Editing a minibinder against a MORN repeat variant

The binder covered a surface of a MORN repeat variant where the exposed edge of a β-sheet lay beside a helix, with charged residues around a partly hydrophobic centre. The binder was a 68-residue miniprotein.

Target sequence: MKNELNKIDSIVELTNRTEKNYSEGIAEGPIVYKSIFRKNGGWEAYYLYQQQNDNPPLRIKYNEAGYKTYQKFEFYYQNGELIFAKLNVDFYRGKRKNKPIEKKYYFKNSKLISDSKPELENYGTEYIKRTEKTVRKMIYE

Starting binder sequence: MSRERIIAEVLAAVREETGSPATVVDIRQDGNRYEVDVVLDDGTRLLVIVEDDPDRIVFAIRPRPRAS

Here is the predicted structure of the unmutated complex.
């Protein structure tokens, strides 16, 4: 277990350290809420790739400005597979405004092998995998 | 949400993005995801991808890719 997590951390670190060697694509769009009391938001995605149209890329950074939260996602890939995800959630108001959430997800063979905050069930594996799928569909079709 | 409302929201999003009214020429659905082909007054074709979630709609508006 520890060796696998350390190996994944090393790949993530290498991707970030060598990002200047690659190209970066950008996509963005609106988010329209169904309640008239909720201010509309938006999303943006930055995807790091070696060859145009690589799917998946090496890394996706996805930012989502919602009406209550700002969420930052990072998705890292090796050999076409998701190996690591990181989620940061900032709250605009309320008791949690100064208590952001940070959660890390480690994957092997498309299965979760580690979750840094399993008690945060609202941000579980289903949530992170669905988000990753949606983002790739928005970027690549 | 109803298909009629999805179409209305797509046309509003396209109007906001492009400044142009548009006509829907095709709509495809897979669960909560829609792919909507629209044509602007000048003949420009766009693909609008819609994710219809319980509380919100997420849009991506793209040029229509060429068949190749």
């Amino acid at each position: 277990m520890k060796n696998e997590l350390n190996k994944i951390d090393s790949i993530v670190e290498l991707t970030n350290r060598t990002e200047k060697n690659y190209s970066e694509g950008i996509a963005e769009g609106p988010i329209v809420y169904k309640s008239i009391f909720r201010k509309n938001g938006g999303w943006e995605a930055y995807y790091l790739y070696q060859q145009q149209n690589d799917n998946p890329p090496l890394r996706i950074k996805y930012n989502e400005a919602g009406y209550k939260t700002y969420q930052k996602f990072e998705f890292y890939y090796q050999n076409g597979e998701l190996i690591f995800a990181k989620l940061n959630v900032d709250f605009y108001r309320g008791k949690r405004k100064n208590k952001p959430i940070e959660k890390k997800y480690y994957f092997k063979n498309s299965k979760l092998i580690s979750d840094s905050k399993p008690e945060l069930e609202n941000y579980g594996t289903e949530y992170i995998k669905r988000t990753e799928k949606t983002v790739r569909k928005m970027i690549y079709e | 949400m109803s298909r009629e409302r999805i179409i209305a929201e797509v046309l509003a999003a396209v109007r906001e993005e492009t400044g142009s009214p548009a006509t829907v020429v095709d709509i495809r659905q897979d669960g909560n995801r829609y792919e909507v082909d629209v044509v602007l007054d000048d003949g420009t074709r766009l693909l609008v991808i819609v994710e219809d979630d319980p509380d919100r709609i997420v849009f991506a508006i793209r040029p229509r890719p060429r068949a190749s």

At the start, the binder's fourth strand and the loop before it made backbone hydrogen bonds with target Pro30, Val32 and Lys34. Binder side chains reached across to target Ile31 and Trp43 in the sheet and to Thr134, Lys137 and Met138 in the helix.

All structures and binding changes here were computed, and none was measured. Each trial edited the parent, meaning the best design up to that point. Residues belong to the binder unless labelled as the target's.

1. There was reason to expect that Glu51Phe + Asp55Leu + Arg62His left binding about as strong as the parent's. The binder shifted on the target. On the third strand, Phe51 only grazed target Thr134, whereas glutamate had lain against both Thr134 and Met138. In the loop, Leu55 gave up the backbone bond to target Lys34 and the salt bridge to Arg38. On the fourth strand, His62 traded a bond to the target's Met138 backbone for bonds to Glu28, and helix residue Glu9 paired with target Lys34. Gains and losses apparently cancelled, and the parent stayed.

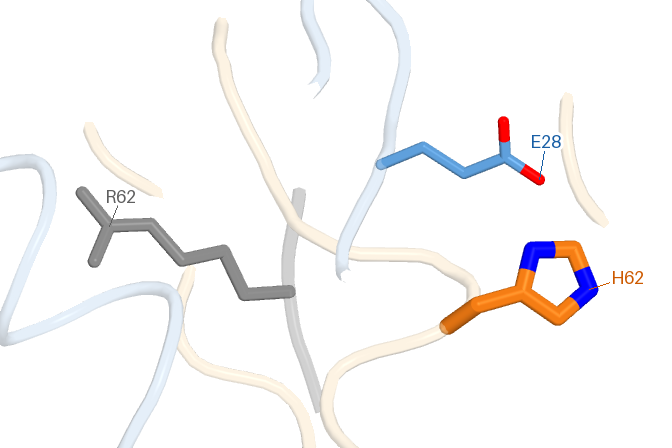
Arg62His near target Glu28, with the old binder laid onto the new pose; old side chains are gray, new ones orange and target residues blue. Dashes in these pictures mark polar contacts in a single prediction; the description keeps to bonds found in a majority of the models.

2. Arg33Tyr + Glu51Asp + Arg56His + Pro65Asn was predicted to be a large regression from the parent. No reliable binding position emerged. The edits removed second-strand Arg33 from beside target Lys137, shortened the side chain facing target Thr134 and Met138, and replaced fourth-strand Arg56, which had lain along target Ile31 and Tyr33 while pairing with Glu64. Loop residue Pro65 had made no lasting contact. Lost reach at 51 and 56 was a plausible cause, and the set was dropped.

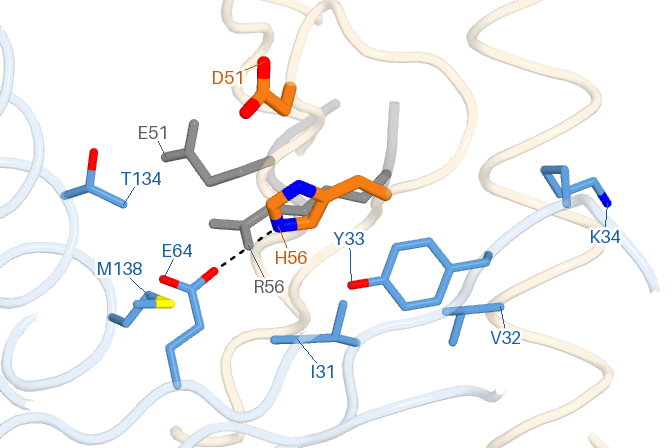
Arg56His and Glu51Asp, with target Ile31, Tyr33, Glu64, Thr134 and Met138.

3. The Ile49Tyr + Val58Ala + Phe59Val variant was compared with the parent, and its predicted binding was far worse. It could not be placed with confidence. In the parent, third-strand Ile49 touched target Met138, while on the fourth strand Val58 met target Ile31, Trp43 and Met138, and Phe59 covered target Pro30 and Val32. Shrinking the latter pair probably stripped away hydrophobic contact, though the bulkier Tyr49 may also have interfered. The parent was kept.

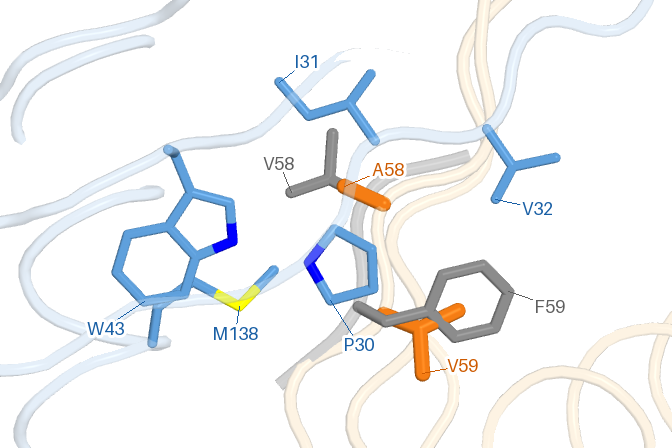
Phe59Val and Val58Ala laid onto the earlier design's pose, with target Pro30, Ile31, Val32, Trp43 and Met138.

4. With Arg33Asn + Val58Ile, the binder was predicted to rank above the parent. Asn33 still touched target Lys137 but no longer held a positive charge beside it. Ile58 met the same target residues as valine, Ile31, Trp43 and Met138, with an extra carbon to fill the space. Less repulsion, a snugger fit or both may have outweighed Glu51 losing touch with target Met138. This variant became the parent.

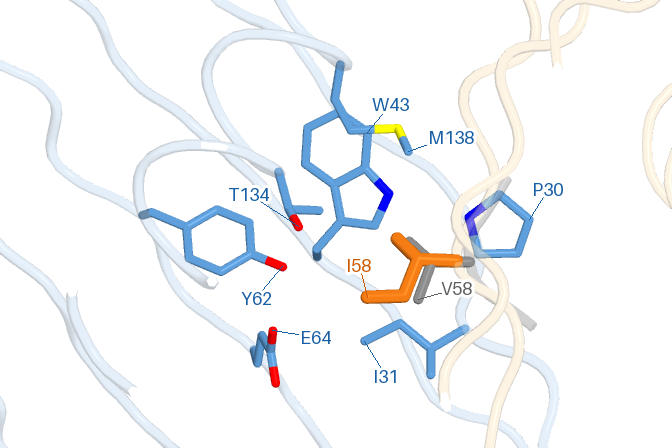
Val58Ile among target Ile31, Trp43 and Met138.

5. Grafting Glu51Ile + Asp53Ala + Phe59Trp + Ala60Leu onto the parent greatly loosened its modelled grip. The binder docked differently. Trp59 moved into the patch around target Ile31, Trp43 and Met138, while its neighbour Leu60 left that patch for target Pro30 and Val32. The backbone bonds made by residue 59 vanished, Ile51 left target Thr134, and third-strand Ala53 lost the bond to target Lys34. The new hydrophobic contacts seemed a poor substitute for the original strand pairing, and the edits were discarded.

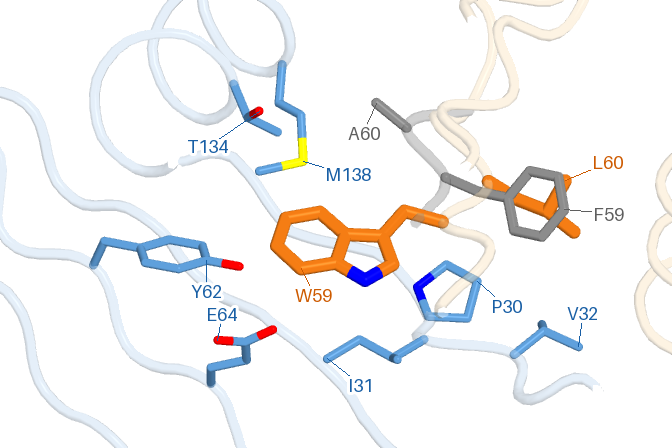
Phe59Trp and Ala60Leu, with target Pro30, Ile31, Val32 and Met138.

6. After Asp30Ala + Leu47Ala + Asp55Ser, predicted affinity fell far below the parent's. Asp30 on the first strand and Leu47 on the third had only brushed target Lys137 and Glu141, respectively, and the alanines lost those contacts. Ser55 kept the backbone bond to target Lys34 but could not form a salt bridge with Arg38. That loss may have mattered, although the contacts did not fully explain so large a drop. The parent stood.

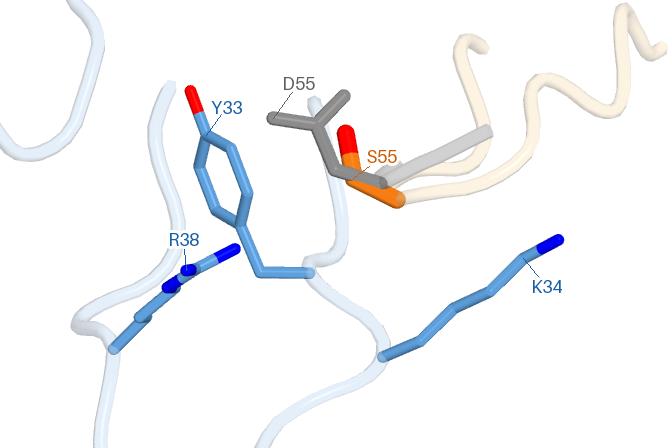
Asp55Ser beside target Tyr33, Lys34 and Arg38.

7. Leu47Asn + Asp55Gln was expected to make binding weaker. Gln55 kept the backbone bond to target Lys34, but offered target Arg38 a neutral hydrogen bond in place of a salt bridge. Asn47 lost the light touch on target Glu141, and Arg62 lost a bond to the target's Ile139 backbone. This and the previous trial both changed positions 47 and 55, so neither separated the value of the leucine from that of the charge. Neither edit was kept.

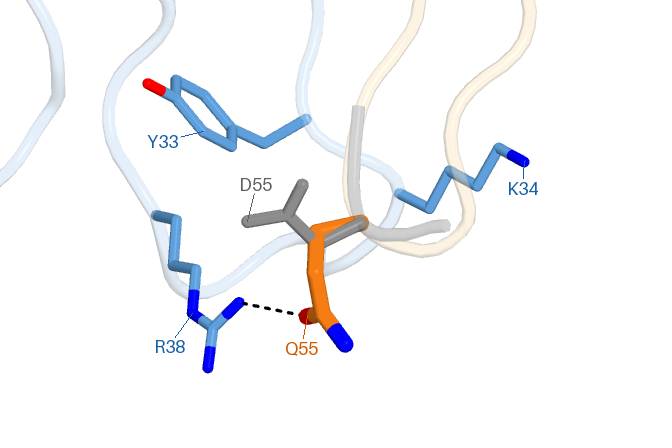
Asp55Gln beside target Tyr33, Lys34 and Arg38.

8. Ile49Leu + Phe59His was computed to be a major step back from the parent. No dependable complex was found. Leucine preserved the greasy character of the residue facing target Met138, whereas histidine put a smaller, polar ring where phenylalanine had covered target Pro30 and Val32. Position 59 was therefore the likelier culprit, though it was not changed alone. The parent remained.

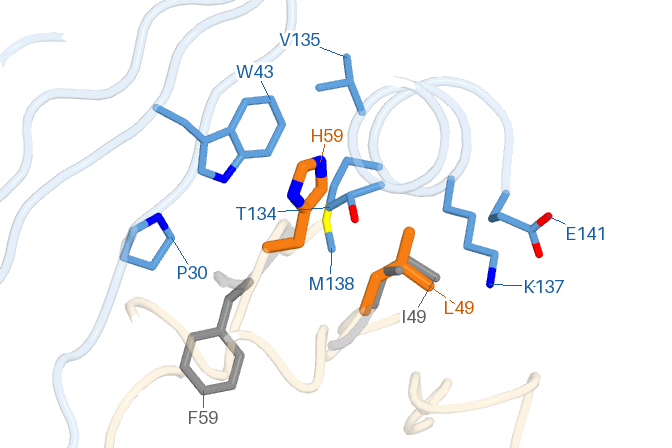
Phe59His and Ile49Leu laid onto the earlier design's pose, with target Pro30, Trp43 and Met138.

9. The Glu9Leu + Ile49Glu + Glu51Tyr + Ala60Trp variant was judged roughly equivalent to the parent in predicted binding. Leu9 lost a faint contact with target Val32, and Glu49 hardly reached target Met138. However, Tyr51 moved from target Thr134 to Lys137 and Met138, and Trp60 added target Ala27 to alanine's contacts with Trp43 and Met138. Asp53 gained a bond to target Thr134, while Arg62 lost its bond to target Ile139. The aromatic rings may have compensated for the losses, but the parent was not displaced.

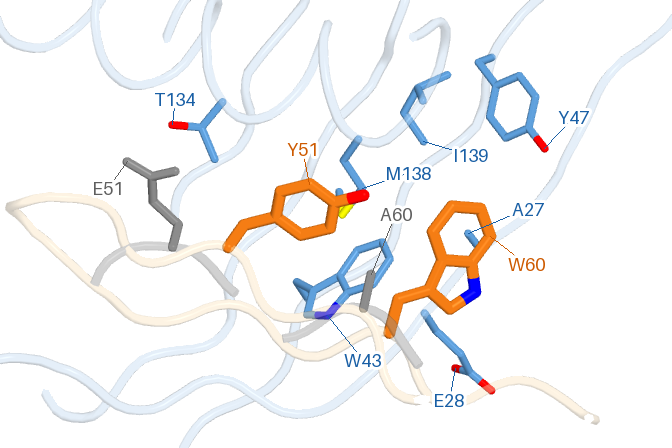
Ala60Trp and Glu51Tyr, with target Ala27, Trp43, Thr134 and Met138.

10. With Glu35Asn + Glu51Ile + Arg56Phe, the binder was predicted to rank alongside the parent. On the second strand, Glu35 had lacked a stable partner, but Asn35 hydrogen-bonded to target Lys137 and Glu141. Ile51 spread from target Thr134 to Lys137 and Met138 as well. Phe56 still lay against target Ile31 and Tyr33 but gave up the salt bridge to Glu64, perhaps offsetting the gains along the helix. The parent was retained.

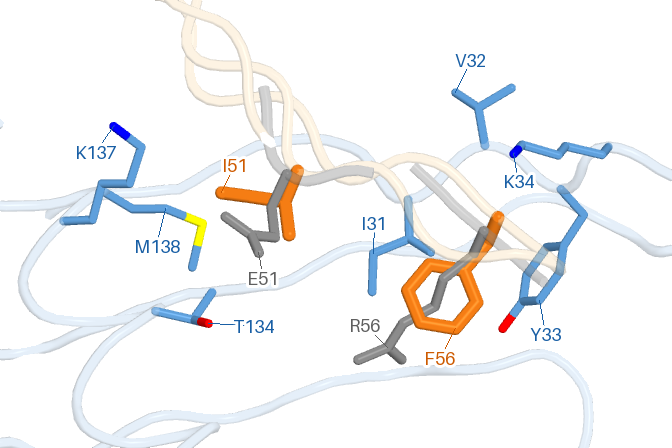
Arg56Phe and Glu51Ile, with target Ile31, Tyr33, Thr134, Lys137 and Met138.

11. Adding Glu35Gln + Asp53Lys + Pro54Leu + Arg56Tyr loosened the parent's predicted grip. Gln35 bonded to target Glu141, and loop residue Leu54 made a backbone bond to target Lys34, which proline had only skimmed. Tyr56 kept target Ile31 and Tyr33 and hydrogen-bonded to Glu64, whose salt bridge passed to Lys53. Ile58 lost target Ile31. The contacts did not clearly account for the decline, though removing proline may have made the loop floppier. The set was dropped.

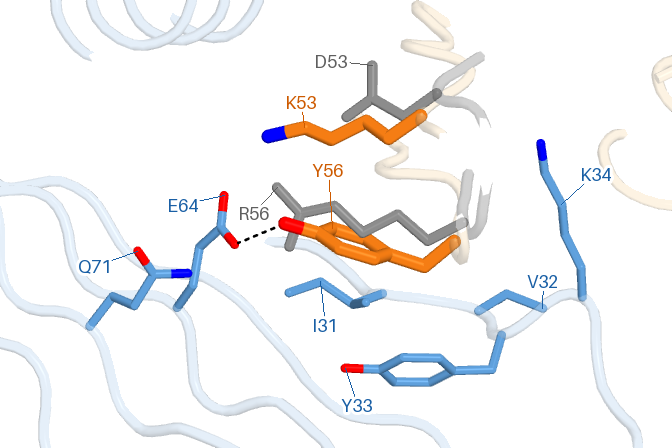
Arg56Tyr and Asp53Lys, with target Ile31, Tyr33, Lys34 and Glu64.

12. With Ala13Gln + Glu35Tyr + Glu51Gln, predicted affinity improved over the parent's. From the binder's helix, Gln13 reached target Pro30, which alanine had not. Tyr35 rested against target Glu141 and hydrogen-bonded to it, where glutamate would have presented a like charge. Gln51 added a hydrogen bond to its contact with target Thr134, and Asn33 gained one to target Lys137. These neutral polar groups appeared to suit the target's helix, although Ile58 lost target Trp43. All three edits entered the new parent.

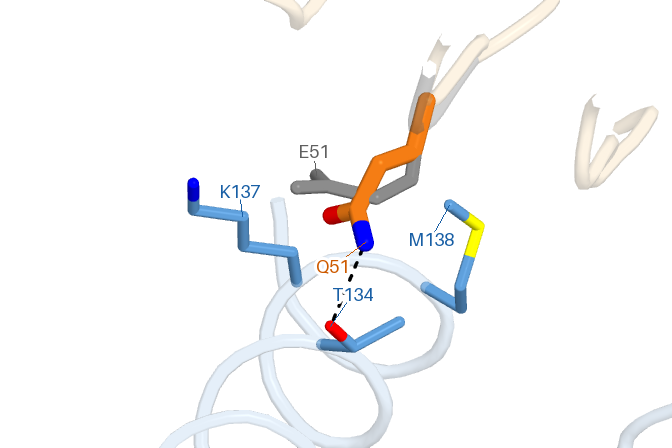
Glu51Gln facing target Thr134, Lys137 and Met138.

13. There was reason to expect much weaker binding from Asn33Lys + Tyr35His + Arg56Asp. The binder adopted another orientation. Lys33 left target Lys137 for Arg130, and His35 left target Glu141 for Lys137. Asp56 abandoned target Ile31 and Glu64, pairing with target Arg38 and bonding to the backbone of Lys34 and Ser35. The edits had put like charges at the old positions facing target Lys137 and Glu64, which plausibly drove the rearrangement. The parent stayed.

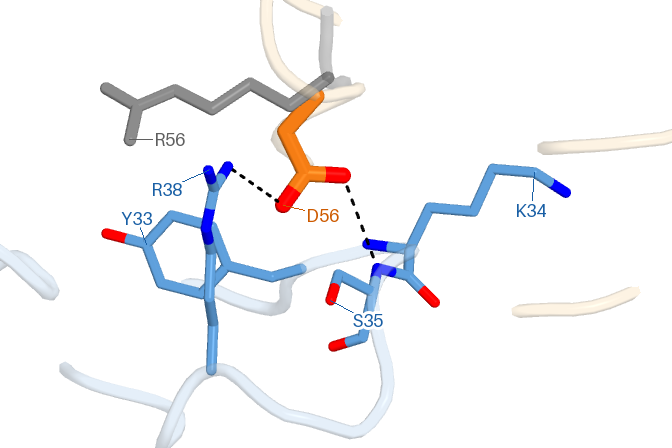
Arg56Asp with target Tyr33, Lys34, Ser35 and Arg38, the old binder laid onto the new pose.

14. Gln13Val + Asp52Thr + Ile58Trp + Ala60Thr was predicted to be a severe regression. The binding position became uncertain. The edits shortened the side chain reaching target Pro30, removed the charge that paired third-strand Asp52 with target Lys34, and enlarged both fourth-strand residues facing target Met138. Tryptophan may have been too bulky for the space between target Ile31 and Met138, but the blame could not be apportioned. None was carried forward.

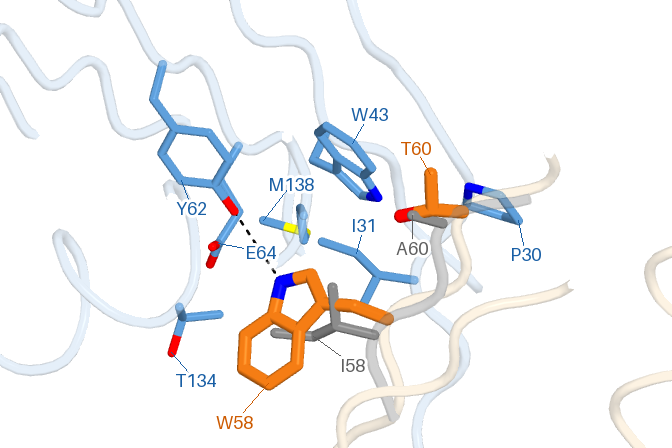
Ile58Trp and Ala60Thr, with target Ile31, Trp43 and Met138.

15. The Arg45Leu + Asp55Glu + Ile57Leu + Arg62Lys variant was judged better than the parent in predicted binding. Asp55 no longer paired with target Arg38 in this parent, and the longer Glu55 restored that salt bridge while keeping the backbone bond to Lys34. On the fourth strand, Leu57 preserved the backbone bond to target Val32 but lost contact with Lys34. Lys62 bonded to the backbone of target Met138 and Ile139, rather than Ile139 and Glu141, a favourable place for a positive charge at a helix's end. Third-strand position 45 had no stable target contact before or after. The salt bridge was a plausible contributor, and the whole set became the parent.

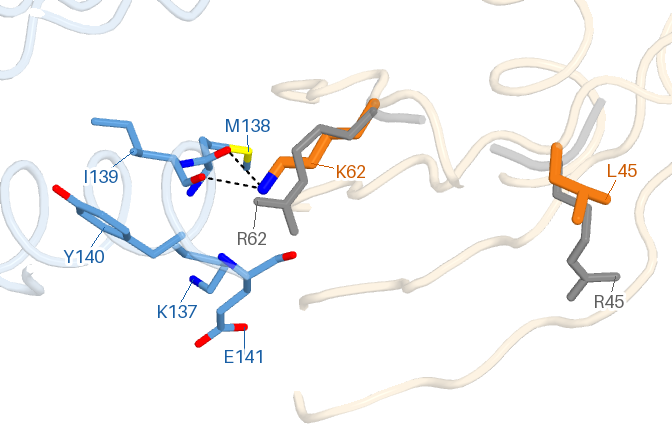
Arg62Lys and Arg45Leu, with target Lys137 through Glu141.

16. With Tyr35Phe + Gln51Arg, the binder was predicted to rank below the parent. Lacking the hydroxyl, Phe35 could not hydrogen-bond to target Glu141. Arg51 kept the bond to target Thr134, but lost glutamine's bond to Lys137 and brought a positive charge near target Arg130. Gln13 also lost target Pro30 and Val32. Gains elsewhere, including a salt bridge from Asp30 to target Lys137, apparently fell short, and the parent was kept.

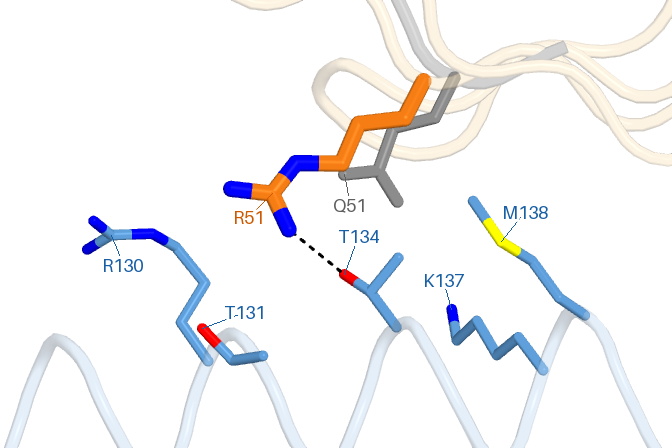
Gln51Arg, with target Arg130, Thr134 and Lys137.

17. Grafting Gln51Asp + Glu55Gln + Lys62Phe onto the parent sharply loosened its modelled grip. The binder slid, and the shorter Asp51 lost target Thr134 and Lys137. Gln55 lost both the salt bridge to target Arg38 and the backbone bond to Lys34. Phe62 touched target Glu141 but had no side-chain donor for the target's backbone. Tyr35 and Ile58 also let go of target Glu141 and Met138, respectively. Removing several polar anchors together probably unsettled the interface, and the edits were rejected.

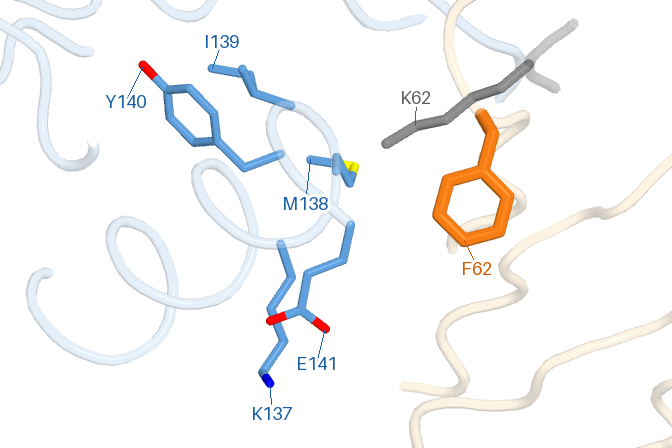
Lys62Phe, with target Lys137 through Glu141.

The best design overall came from trial 15 and also carried the edits from trials 4 and 12. Its interface was confidently modelled, and it was predicted to bind far better than the starting binder.

Final binder sequence: MSRERIIAEVLAQVREETGSPATVVDIRQDGNNYYVDVVLDDGTLLLVIVQDDPERLIFAIKPRPRAS

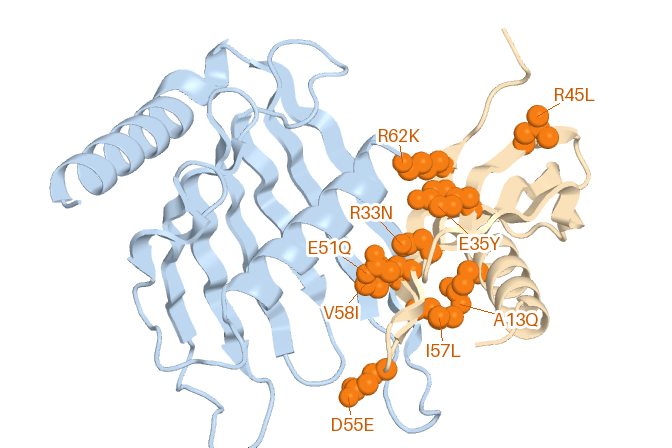
The final complex, with the target pale blue, the binder pale orange and side chains that differ from the start as orange spheres.

The predictions favored a binder that paired its backbone with target Pro30, Val32 and Lys34 through positions 59, 57 and 55. They favored phenylalanine at 59 over target Pro30 and Val32, and a medium, branched hydrophobic residue at 58 between target Ile31 and Met138. Every variant that replaced Phe59, or put alanine or tryptophan at 58, fared far worse. Positions 49 and 60 also covered target Met138 but seemed more tolerant.

Along the target's helix, the favored side chains were neutral hydrogen bonders: Asn33 for target Lys137, Gln51 for Thr134 and Lys137, and Tyr35 for Glu141. Lys62 capped the helix's end, and Gln13 added cover over the target's sheet edge. Around the rim, the favored charges were acids at 52 and 55 for target Lys34 and Arg38, and arginine at 56 for target Glu64, though a variant with Phe56 held level.

The predictions argued against positive charge at 33 or 51, aspartate at 51 or 56, and generally against neutralizing 55. Because edits always came in groups, these preferences remained inferences rather than isolated effects.